Biochemist: The target is a putative quinol monooxygenase from Paenibacillaceae.

Target sequence: MIIIHAHLIIKPDQREQFLTHAREVTKHSRAESGNISYGFFESTEYENSFVVLEKWEDQAAIDYHVKTPHFVEFMQSVQELLAEPTHPEIFHVTPKPS

Starting nanobody, numbered sequentially rather than by an antibody scheme: QVQLQESGGGLVQAGGSLRLSCAASAADIPFEYMGWYRQAPGKERAAAAAASFGGDTTAADSVKGRFTISRDNAKNTVYLQMNSLKPEDTAVYYCAAQLFYSEGFDYWGQGTQVTVSS

Computed backbone of the complex, before any changes:
Amino acid sequence: MIIIHAHLIIKPDQREQFLTHAREVTKHSRAESGNISYGFFESTEYENSFVVLEKWEDQAAIDYHVKTPHFVEFMQSVQELLAEPTHPEIFHVTPKPS
Amino acid sequence: QVQLQESGGGLVQAGGSLRLSCAASAADIPFEYMGWYRQAPGKERAAAAAASFGGDTTAADSVKGRFTISRDNAKNTVYLQMNSLKPEDTAVYYCAAQLFYSEGFDYWGQGTQVTVSS
């Protein structure tokens, strides 16, 4: 299982445009067979500070995801909305038993 | 299948300039990094310069200030402007591309020869 955290700081006047793109990529990413979970969350302390939390089956699922039209459109659209560069973090994990 | 096509290599006198280009065959697939590696005769392939999708750039100390990397995301093309060339820059230059969230460079070009005469 692979976990991705990508941090996104959005320009003050671009929030609603960002949320429109975030909802679209979320919908389509969750429909991918290799996706375990996908969602955007906002900081309780800093407005327009978001993290996307992603769980994928394996690297092949991620390689497929980054070639999808919804990923491509999101990356192209969000570039001009960002206040600063994104900093993705990638973790190879084994979940603990519940 | 993604393929990388280099161009712009050749023979140049020391102090001269060359501009390398590399285009990915799948113009709509974004790469997290595109860059250039070089392999001089009898040496191992080494990183020369790289550009992120967001426009951040890196360069090896040996070429810093002389080589400038740039990238056109719409064409999925990376460029290497090589100025003040030295005989030590003689190498085969390879284009490389890394998918987002990949563990390394996924695609490599065939290479283009750069020869700098004294």

Structural biologist: All the structures and binding changes here are computed predictions, with nothing measured in the lab.

Biochemist: Binder I29, in CDR1, rests on target K67. Y101, in CDR3, packs against target I4, I62, V66, F71, P88 and I90, and its backbone hydrogen-bonds to Q59. If I introduce I29G+Y101L, does predicted binding go down?

Structural biologist: Yes, it drops sharply, and no reliable pose emerges. Both replacements remove hydrophobic surface, so either could be responsible.

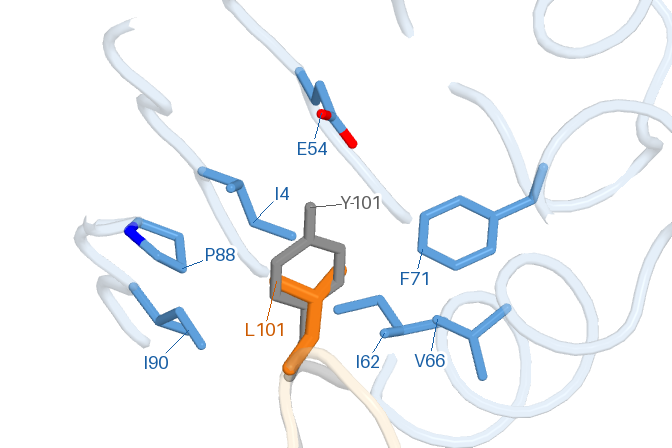
Y101L near target I4, I62, V66 and F71, with the old side chain gray, the new one orange and target residues blue. Each close-up shows one of several predicted models, with close polar atoms joined by dashes; a bond that most other predictions lack is treated as absent in the text.

Biochemist: Besides Y101, CDR3 has S102 grazing target Q59 and Y107 grazing K67. Does Y101H+S102A+Y107N reduce predicted affinity?

Structural biologist: Yes, it seems to decrease greatly. H101 keeps the backbone bond but loses target V66 and F71, A102 still brushes Q59, and N107 has no lasting contact. A smaller, more polar ring may suit this hydrophobic patch poorly.

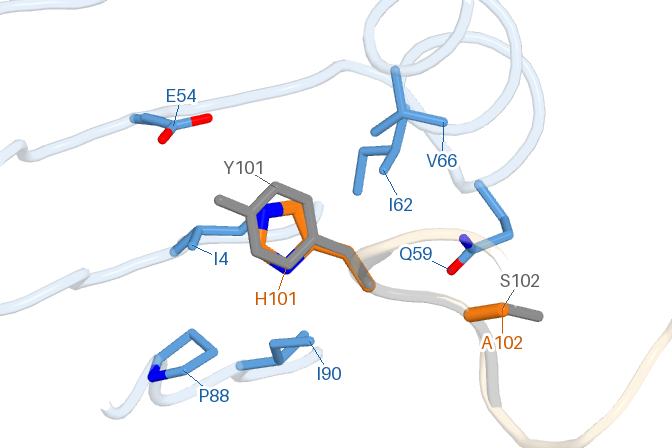
Y101H and S102A with target I4, Q59, I62 and V66.

Biochemist: Binder F100 lies against target V66, F71 and M75, next to Y101. Is F100D+Y101F a predicted gain or loss?

Structural biologist: Seemingly a heavy loss, with no trustworthy pose. Burying aspartate's charge among nonpolar side chains is probably costly, though the missing tyrosine hydroxyl could matter too.

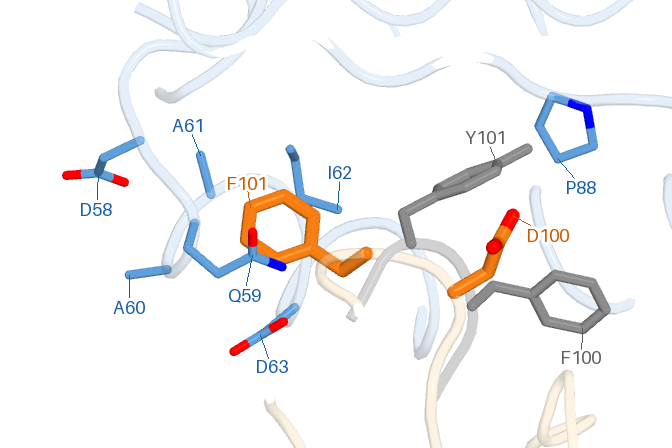
F100D and Y101F, laid onto the earlier design's pose, near target Q59, I62 and P88.

Biochemist: Binder L99 touches target V66 and K67. Assess whether L99G+Y101N, which also replaces that tyrosine, damages modelled binding.

Structural biologist: It does, badly, and the binder's placement becomes uncertain. Two hydrophobic side chains go at once, and glycine may also loosen CDR3.

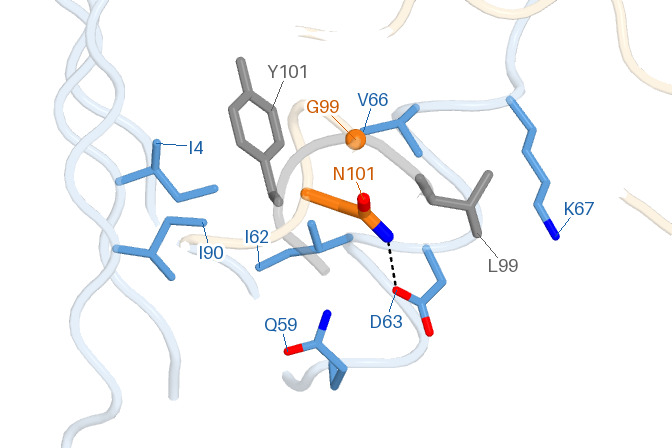
L99G and Y101N beside target I62, V66 and K67.

Biochemist: Binder E32 only skims target P88, which Y101 also contacts. What's the verdict on E32H+Y101V?

Structural biologist: Unfavourable, with far weaker predicted binding and no dependable pose. Valine probably cannot span the patch that tyrosine covers, but histidine's share is unknown.

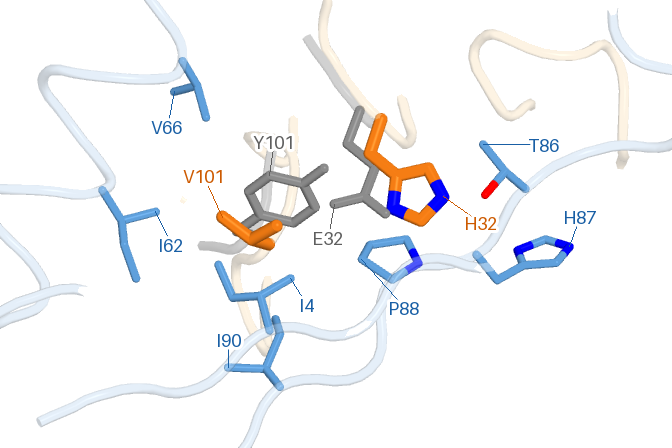
E32H and Y101V near target I4, H87 and P88.

Biochemist: Binder P30 sits on target F71 and V72, while D28 brushes V72 and D56 brushes P85. Should D28F+P30Y+D56A bind less or more avidly than the current lead?

Structural biologist: Much less avidly, by prediction. Without a credible pose, I can only suggest that two new aromatic rings crowd CDR1 against the target helix.

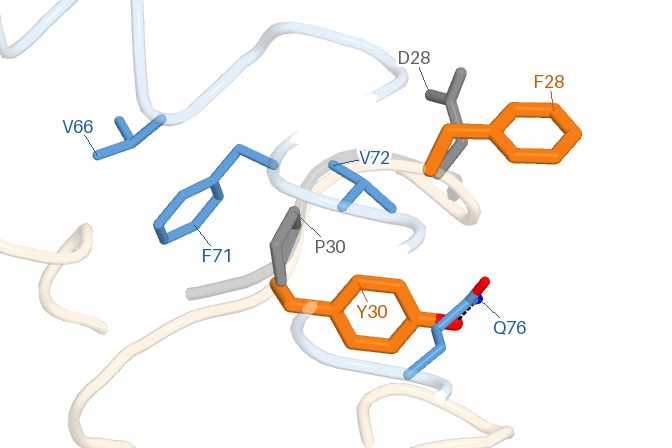
D28F and P30Y facing target F71, V72 and Q76.

Biochemist: Binder P30 and F100 both contact target F71. If I introduce P30K+F100L, does predicted binding go down?

Structural biologist: Yes, steeply, and the complex has no convincing arrangement. Lysine brings charge to a nonpolar spot and leucine offers less surface than phenylalanine; both could contribute.

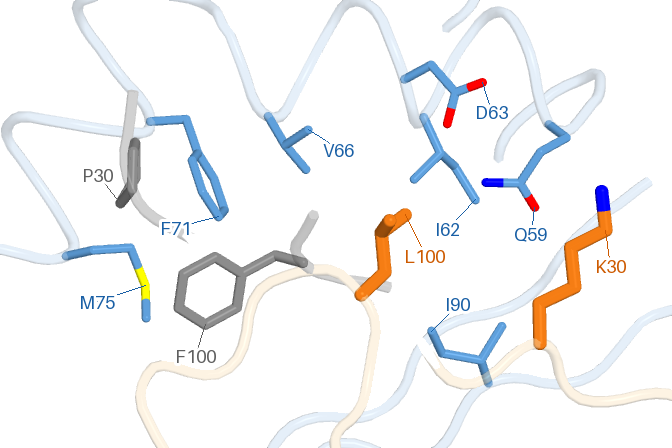
P30K and F100L with target V66, F71 and M75.

Biochemist: Binder F53, in CDR2, leans on target M75 and Q79, along the helix from P30's partners F71 and V72. Does P30V+F53W reduce predicted affinity?

Structural biologist: No, it seems to increase, and this mutant becomes the current lead. V30 packs on target F71 and M75, while W53 keeps M75 and Q79 and reaches L82. Binder L99 loses its packing with K67. The larger ring plausibly covers more of the helix, though valine may share the credit.

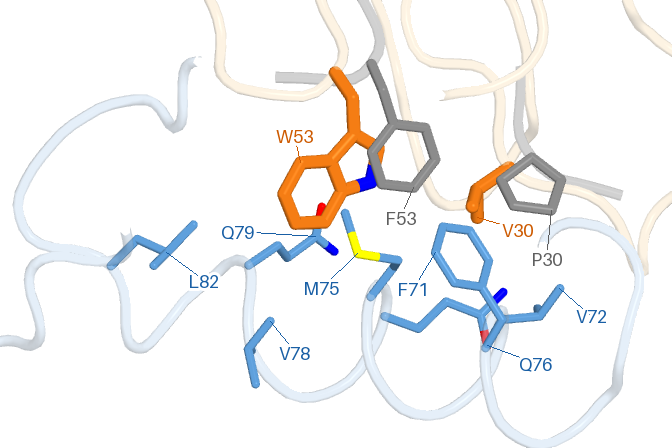
P30V and F53W along target F71, M75, Q79 and L82.

Biochemist: Binder D56 now lightly touches target P85 and H87, and Y101 remains on the patch around I4 and I62. Is D56S+Y101W a predicted gain or loss?

Structural biologist: Seemingly a loss. W101 keeps tyrosine's contacts and adds target A6, while S56 makes no stable contact. Extra contact need not mean a better fit, and these contacts don't clearly explain the decline.

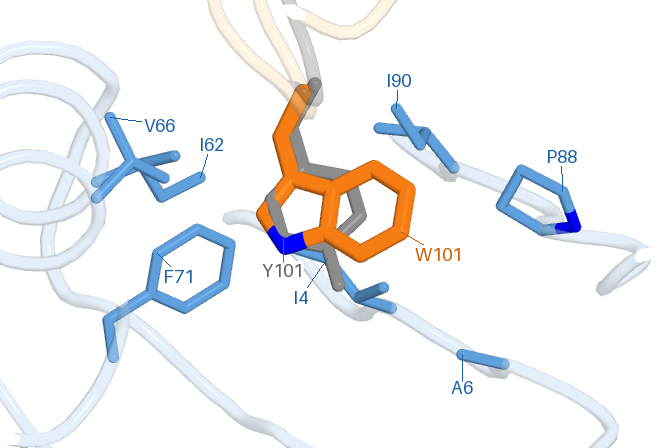
Y101W among target I4, A6, I62 and I90.

Biochemist: Binder D28 grazes target K67 and V72, and G54 grazes P85. Assess whether D28N+G54L damages modelled binding.

Structural biologist: It doesn't; binding improves, making this the current lead. L54 packs against target Q79, L82 and P85, while N28 just brushes V72. Binder Y107 gains a hydrogen bond to K67, and V30 loses F71. Leucine probably fills space that glycine leaves empty, although its effect isn't isolated.

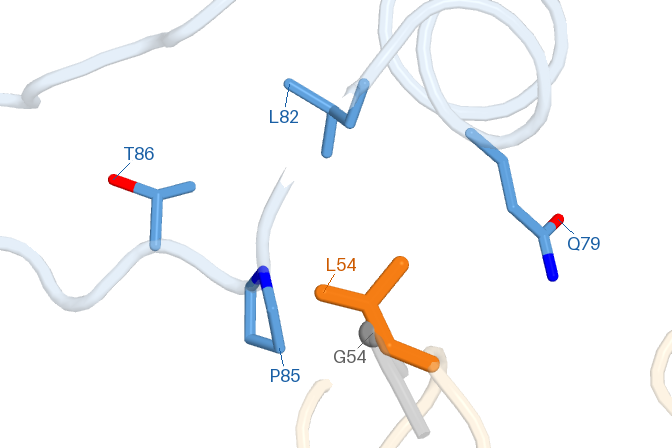
G54L beside target Q79, L82 and P85.

Biochemist: Binder W53 covers target M75, Q79 and L82, with a backbone hydrogen bond to Q79, and Y107 bonds to K67. What's the verdict on W53R+Y107R?

Structural biologist: Strongly unfavourable for predicted binding, with no reliable pose. Arginine is probably a poor substitute for a broad ring on methionine and leucine, and R107 might repel target K67.

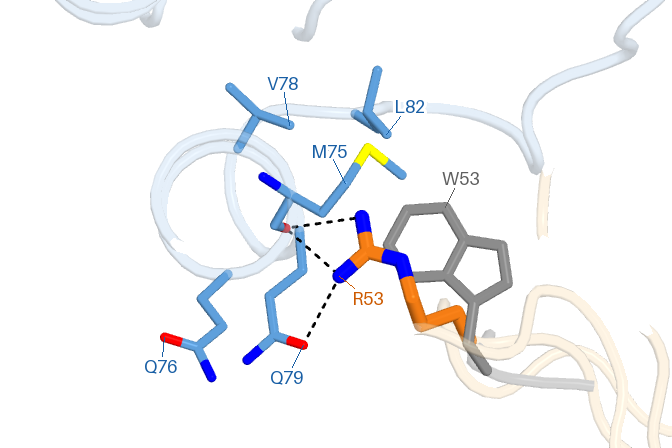
W53R near target M75, Q79 and L82.

Biochemist: Binder F100 touches target F71 and M75, Y101 occupies its patch, and Y107 has that K67 bond. Should F100V+Y101F+Y107T bind less or more avidly?

Structural biologist: Far less avidly, the prediction says. V100 keeps only target F71, F101 retains the packing but lacks the Q59 backbone bond, and T107 has no steady partner. Binder V30 gains V72, but W53 loses L82 and its backbone bond. Reduced CDR3 bulk may shift the whole interface.

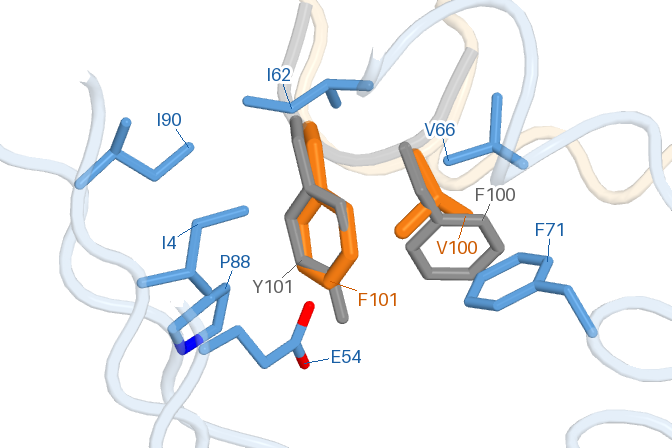
F100V and Y101F with target I62, V66, F71 and P88.

Biochemist: Binder L54 rests on target Q79, L82 and P85, and Y101 on the hydrophobic patch. If I introduce L54M+Y101S, does predicted binding go down?

Structural biologist: Yes, it drops. M54 keeps leucine's partners, whereas S101 retains only the backbone bond to target Q59. Lost ring packing is the likely cause, though it doesn't explain why some milder-looking mutants fare worse.

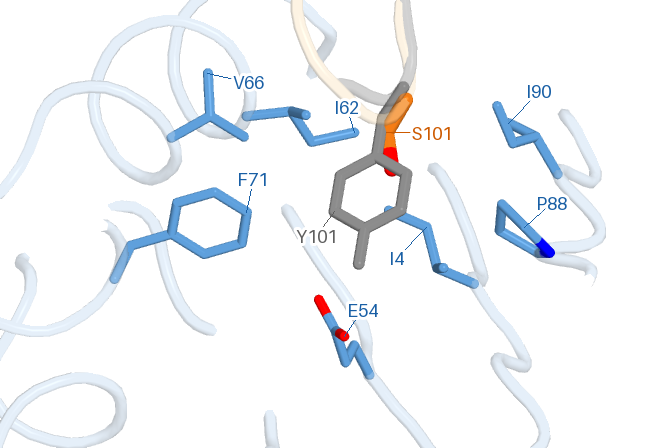
Y101S facing target I4, I62, V66 and I90.

Biochemist: Binder I29 contacts target K67, V30 contacts M75 and Q76, and L99 contacts V66 and K67. Does I29L+V30S+L99F reduce predicted affinity?

Structural biologist: Yes, it seems to fall a long way, leaving the pose unresolved. Serine gives up nonpolar surface and phenylalanine may crowd the helix, but I can't separate the three replacements.

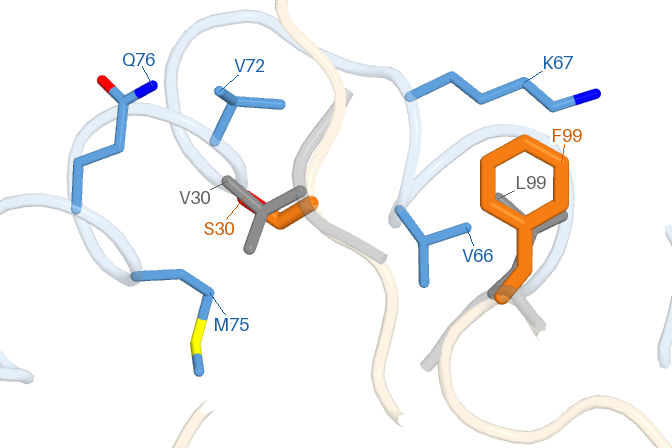
V30S and L99F near target V66, K67, M75 and Q76.

Biochemist: Binder F31 and Q98 have no consistent target contact, and D56 skims target P85. Is F31L+D56I+Q98R a predicted gain or loss?

Structural biologist: Seemingly a gain, and it becomes the current lead. I56 packs on target P85 and T86, while L31 and R98 still have no steady partners. Binder V30 gains V72 and L54 leaves P85. W53 trades L82 and its backbone bond to Q79 for Q76 and a hydrogen bond to the M75 backbone. Isoleucine plausibly suits the proline-containing loop better than aspartate, though the other replacements could act indirectly.

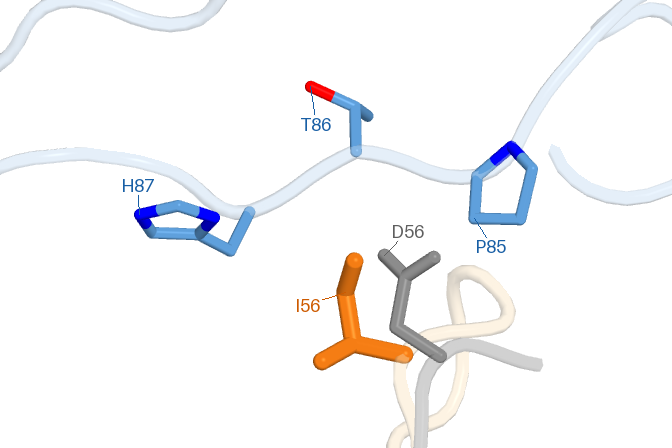
D56I beside target P85, T86 and H87, with the old binder laid onto the new pose.

Biochemist: Binder V30 now touches target V72 and M75, and W53 touches M75, Q76 and Q79. L54 packs on M75, L82, T86 and P88, bonding backbone to backbone with T86. Assess whether restoring the starting residues, V30P+W53F+L54G, damages modelled binding.

Structural biologist: It does, severely. P30 adds target F71, but F53 loses Q76 and the M75 hydrogen bond, and G54 merely grazes P85. Binder I56 loses T86 and F100 loses V66. Y101 regains F71 and E103 bonds to target H92, apparently too little to offset the thinner CDR2 packing.

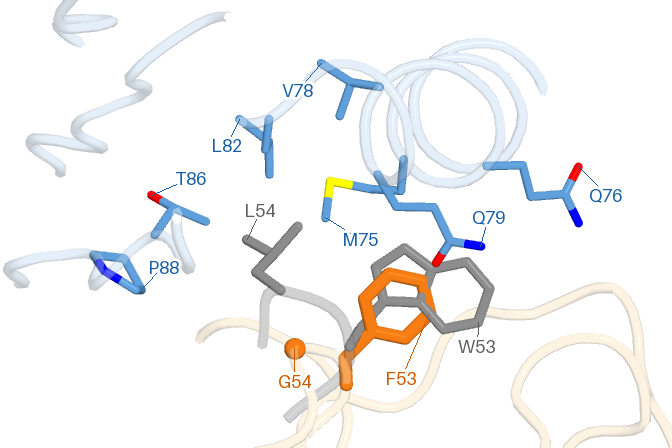
W53F and L54G near target M75, Q79, L82 and T86.

Biochemist: Binder E32 has only glancing contact with target P88, as does L99 with K67. What's the verdict on E32I+L99P?

Structural biologist: Unfavourable, with much weaker predicted binding and no settled pose. Such light contacts don't explain it. Proline may distort the backbone leading into binder F100 and Y101.

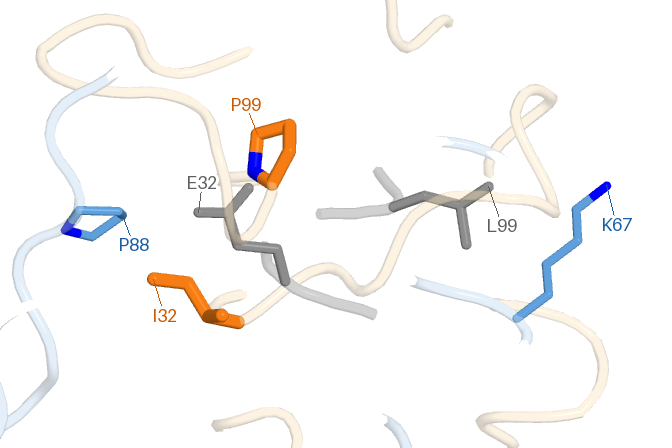
E32I and L99P with target K67 and P88.

Biochemist: Binder I29 brushes target V72, F100 packs on V66, F71, M75 and P88, and Y101 on I4, I62, V66, P88 and I90. Should I29W+F100W+Y101L bind less or more avidly?

Structural biologist: Much less avidly, as modelled. W29 reaches target K67, W100 keeps the same partners, and L101 loses V66. Binder V30 gains F71 and E103 bonds to H92, while framework N73 loses its packing on Q79. Leucine may underfill the patch, or the tryptophans may fit awkwardly.

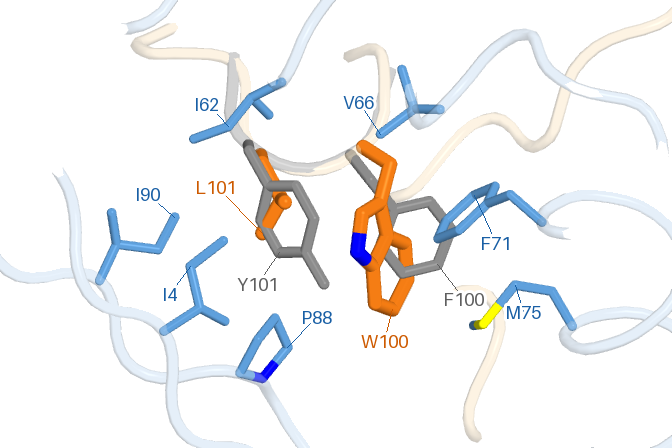
F100W and Y101L among target I4, V66, F71 and M75.

Biochemist: Binder L54 nestles by target L82, T86 and P88, and Y101 by I4, I62 and I90. If I introduce L54A+Y101I, does predicted binding go down?

Structural biologist: Yes, drastically, with no believable pose. Shrinking both side chains probably weakens two anchors together.

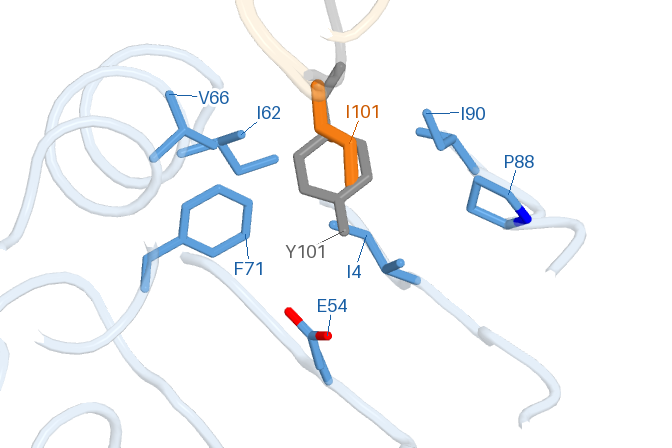
Y101I near target I4, I62, V66 and I90.

Biochemist: Which design is best overall?

Structural biologist: The current lead, carrying D28N+P30V+F31L+F53W+G54L+D56I+Q98R. It has a confidently modelled interface and is predicted to bind far better than the start.

Final sequence: QVQLQESGGGLVQAGGSLRLSCAASAANIVLEYMGWYRQAPGKERAAAAAASWLGITTAADSVKGRFTISRDNAKNTVYLQMNSLKPEDTAVYYCAARLFYSEGFDYWGQGTQVTVSS

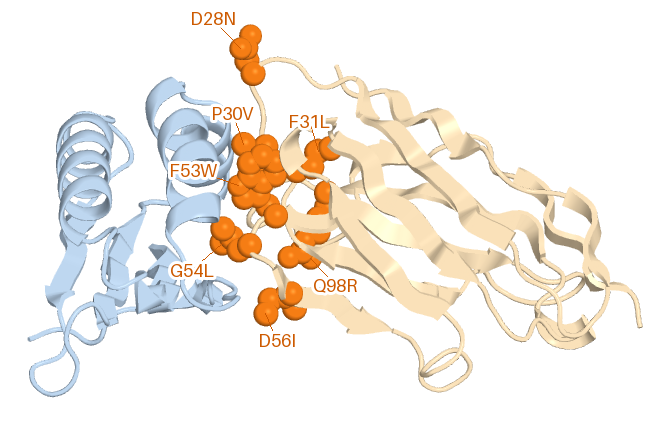
The whole final complex, with the target pale blue, the binder pale orange and side chains that differ from the start as orange spheres.

Biochemist: What does this target want from a binder?

Structural biologist: The predictions favour broad hydrophobic coverage, with an aromatic pair in CDR3. Binder F100 covers target V66, F71, M75 and P88, while Y101 covers I4, I62, V66, P88 and I90 and hydrogen-bonds to Q59 through its backbone. Every mutant replacing either fares worse, although each carries other replacements too.

In CDR2 they favour tryptophan at 53, lying along the target helix and bonding to the M75 backbone, with aliphatic side chains at 54 and 56 against the loop from L82 to P88. L54 also forms a backbone bond with target T86. A compact nonpolar residue at binder position 30 suits target V72 and M75, and framework N73 adds a hydrogen bond to Q79.

They disfavour mutants that put charge at binder positions 30, 53 or 100, shrink the aromatic pair, crowd CDR1 with large rings, or place glycine or proline at 99. Because the replacements all come in groups, these preferences are inferences, and whether any design really binds remains unknown.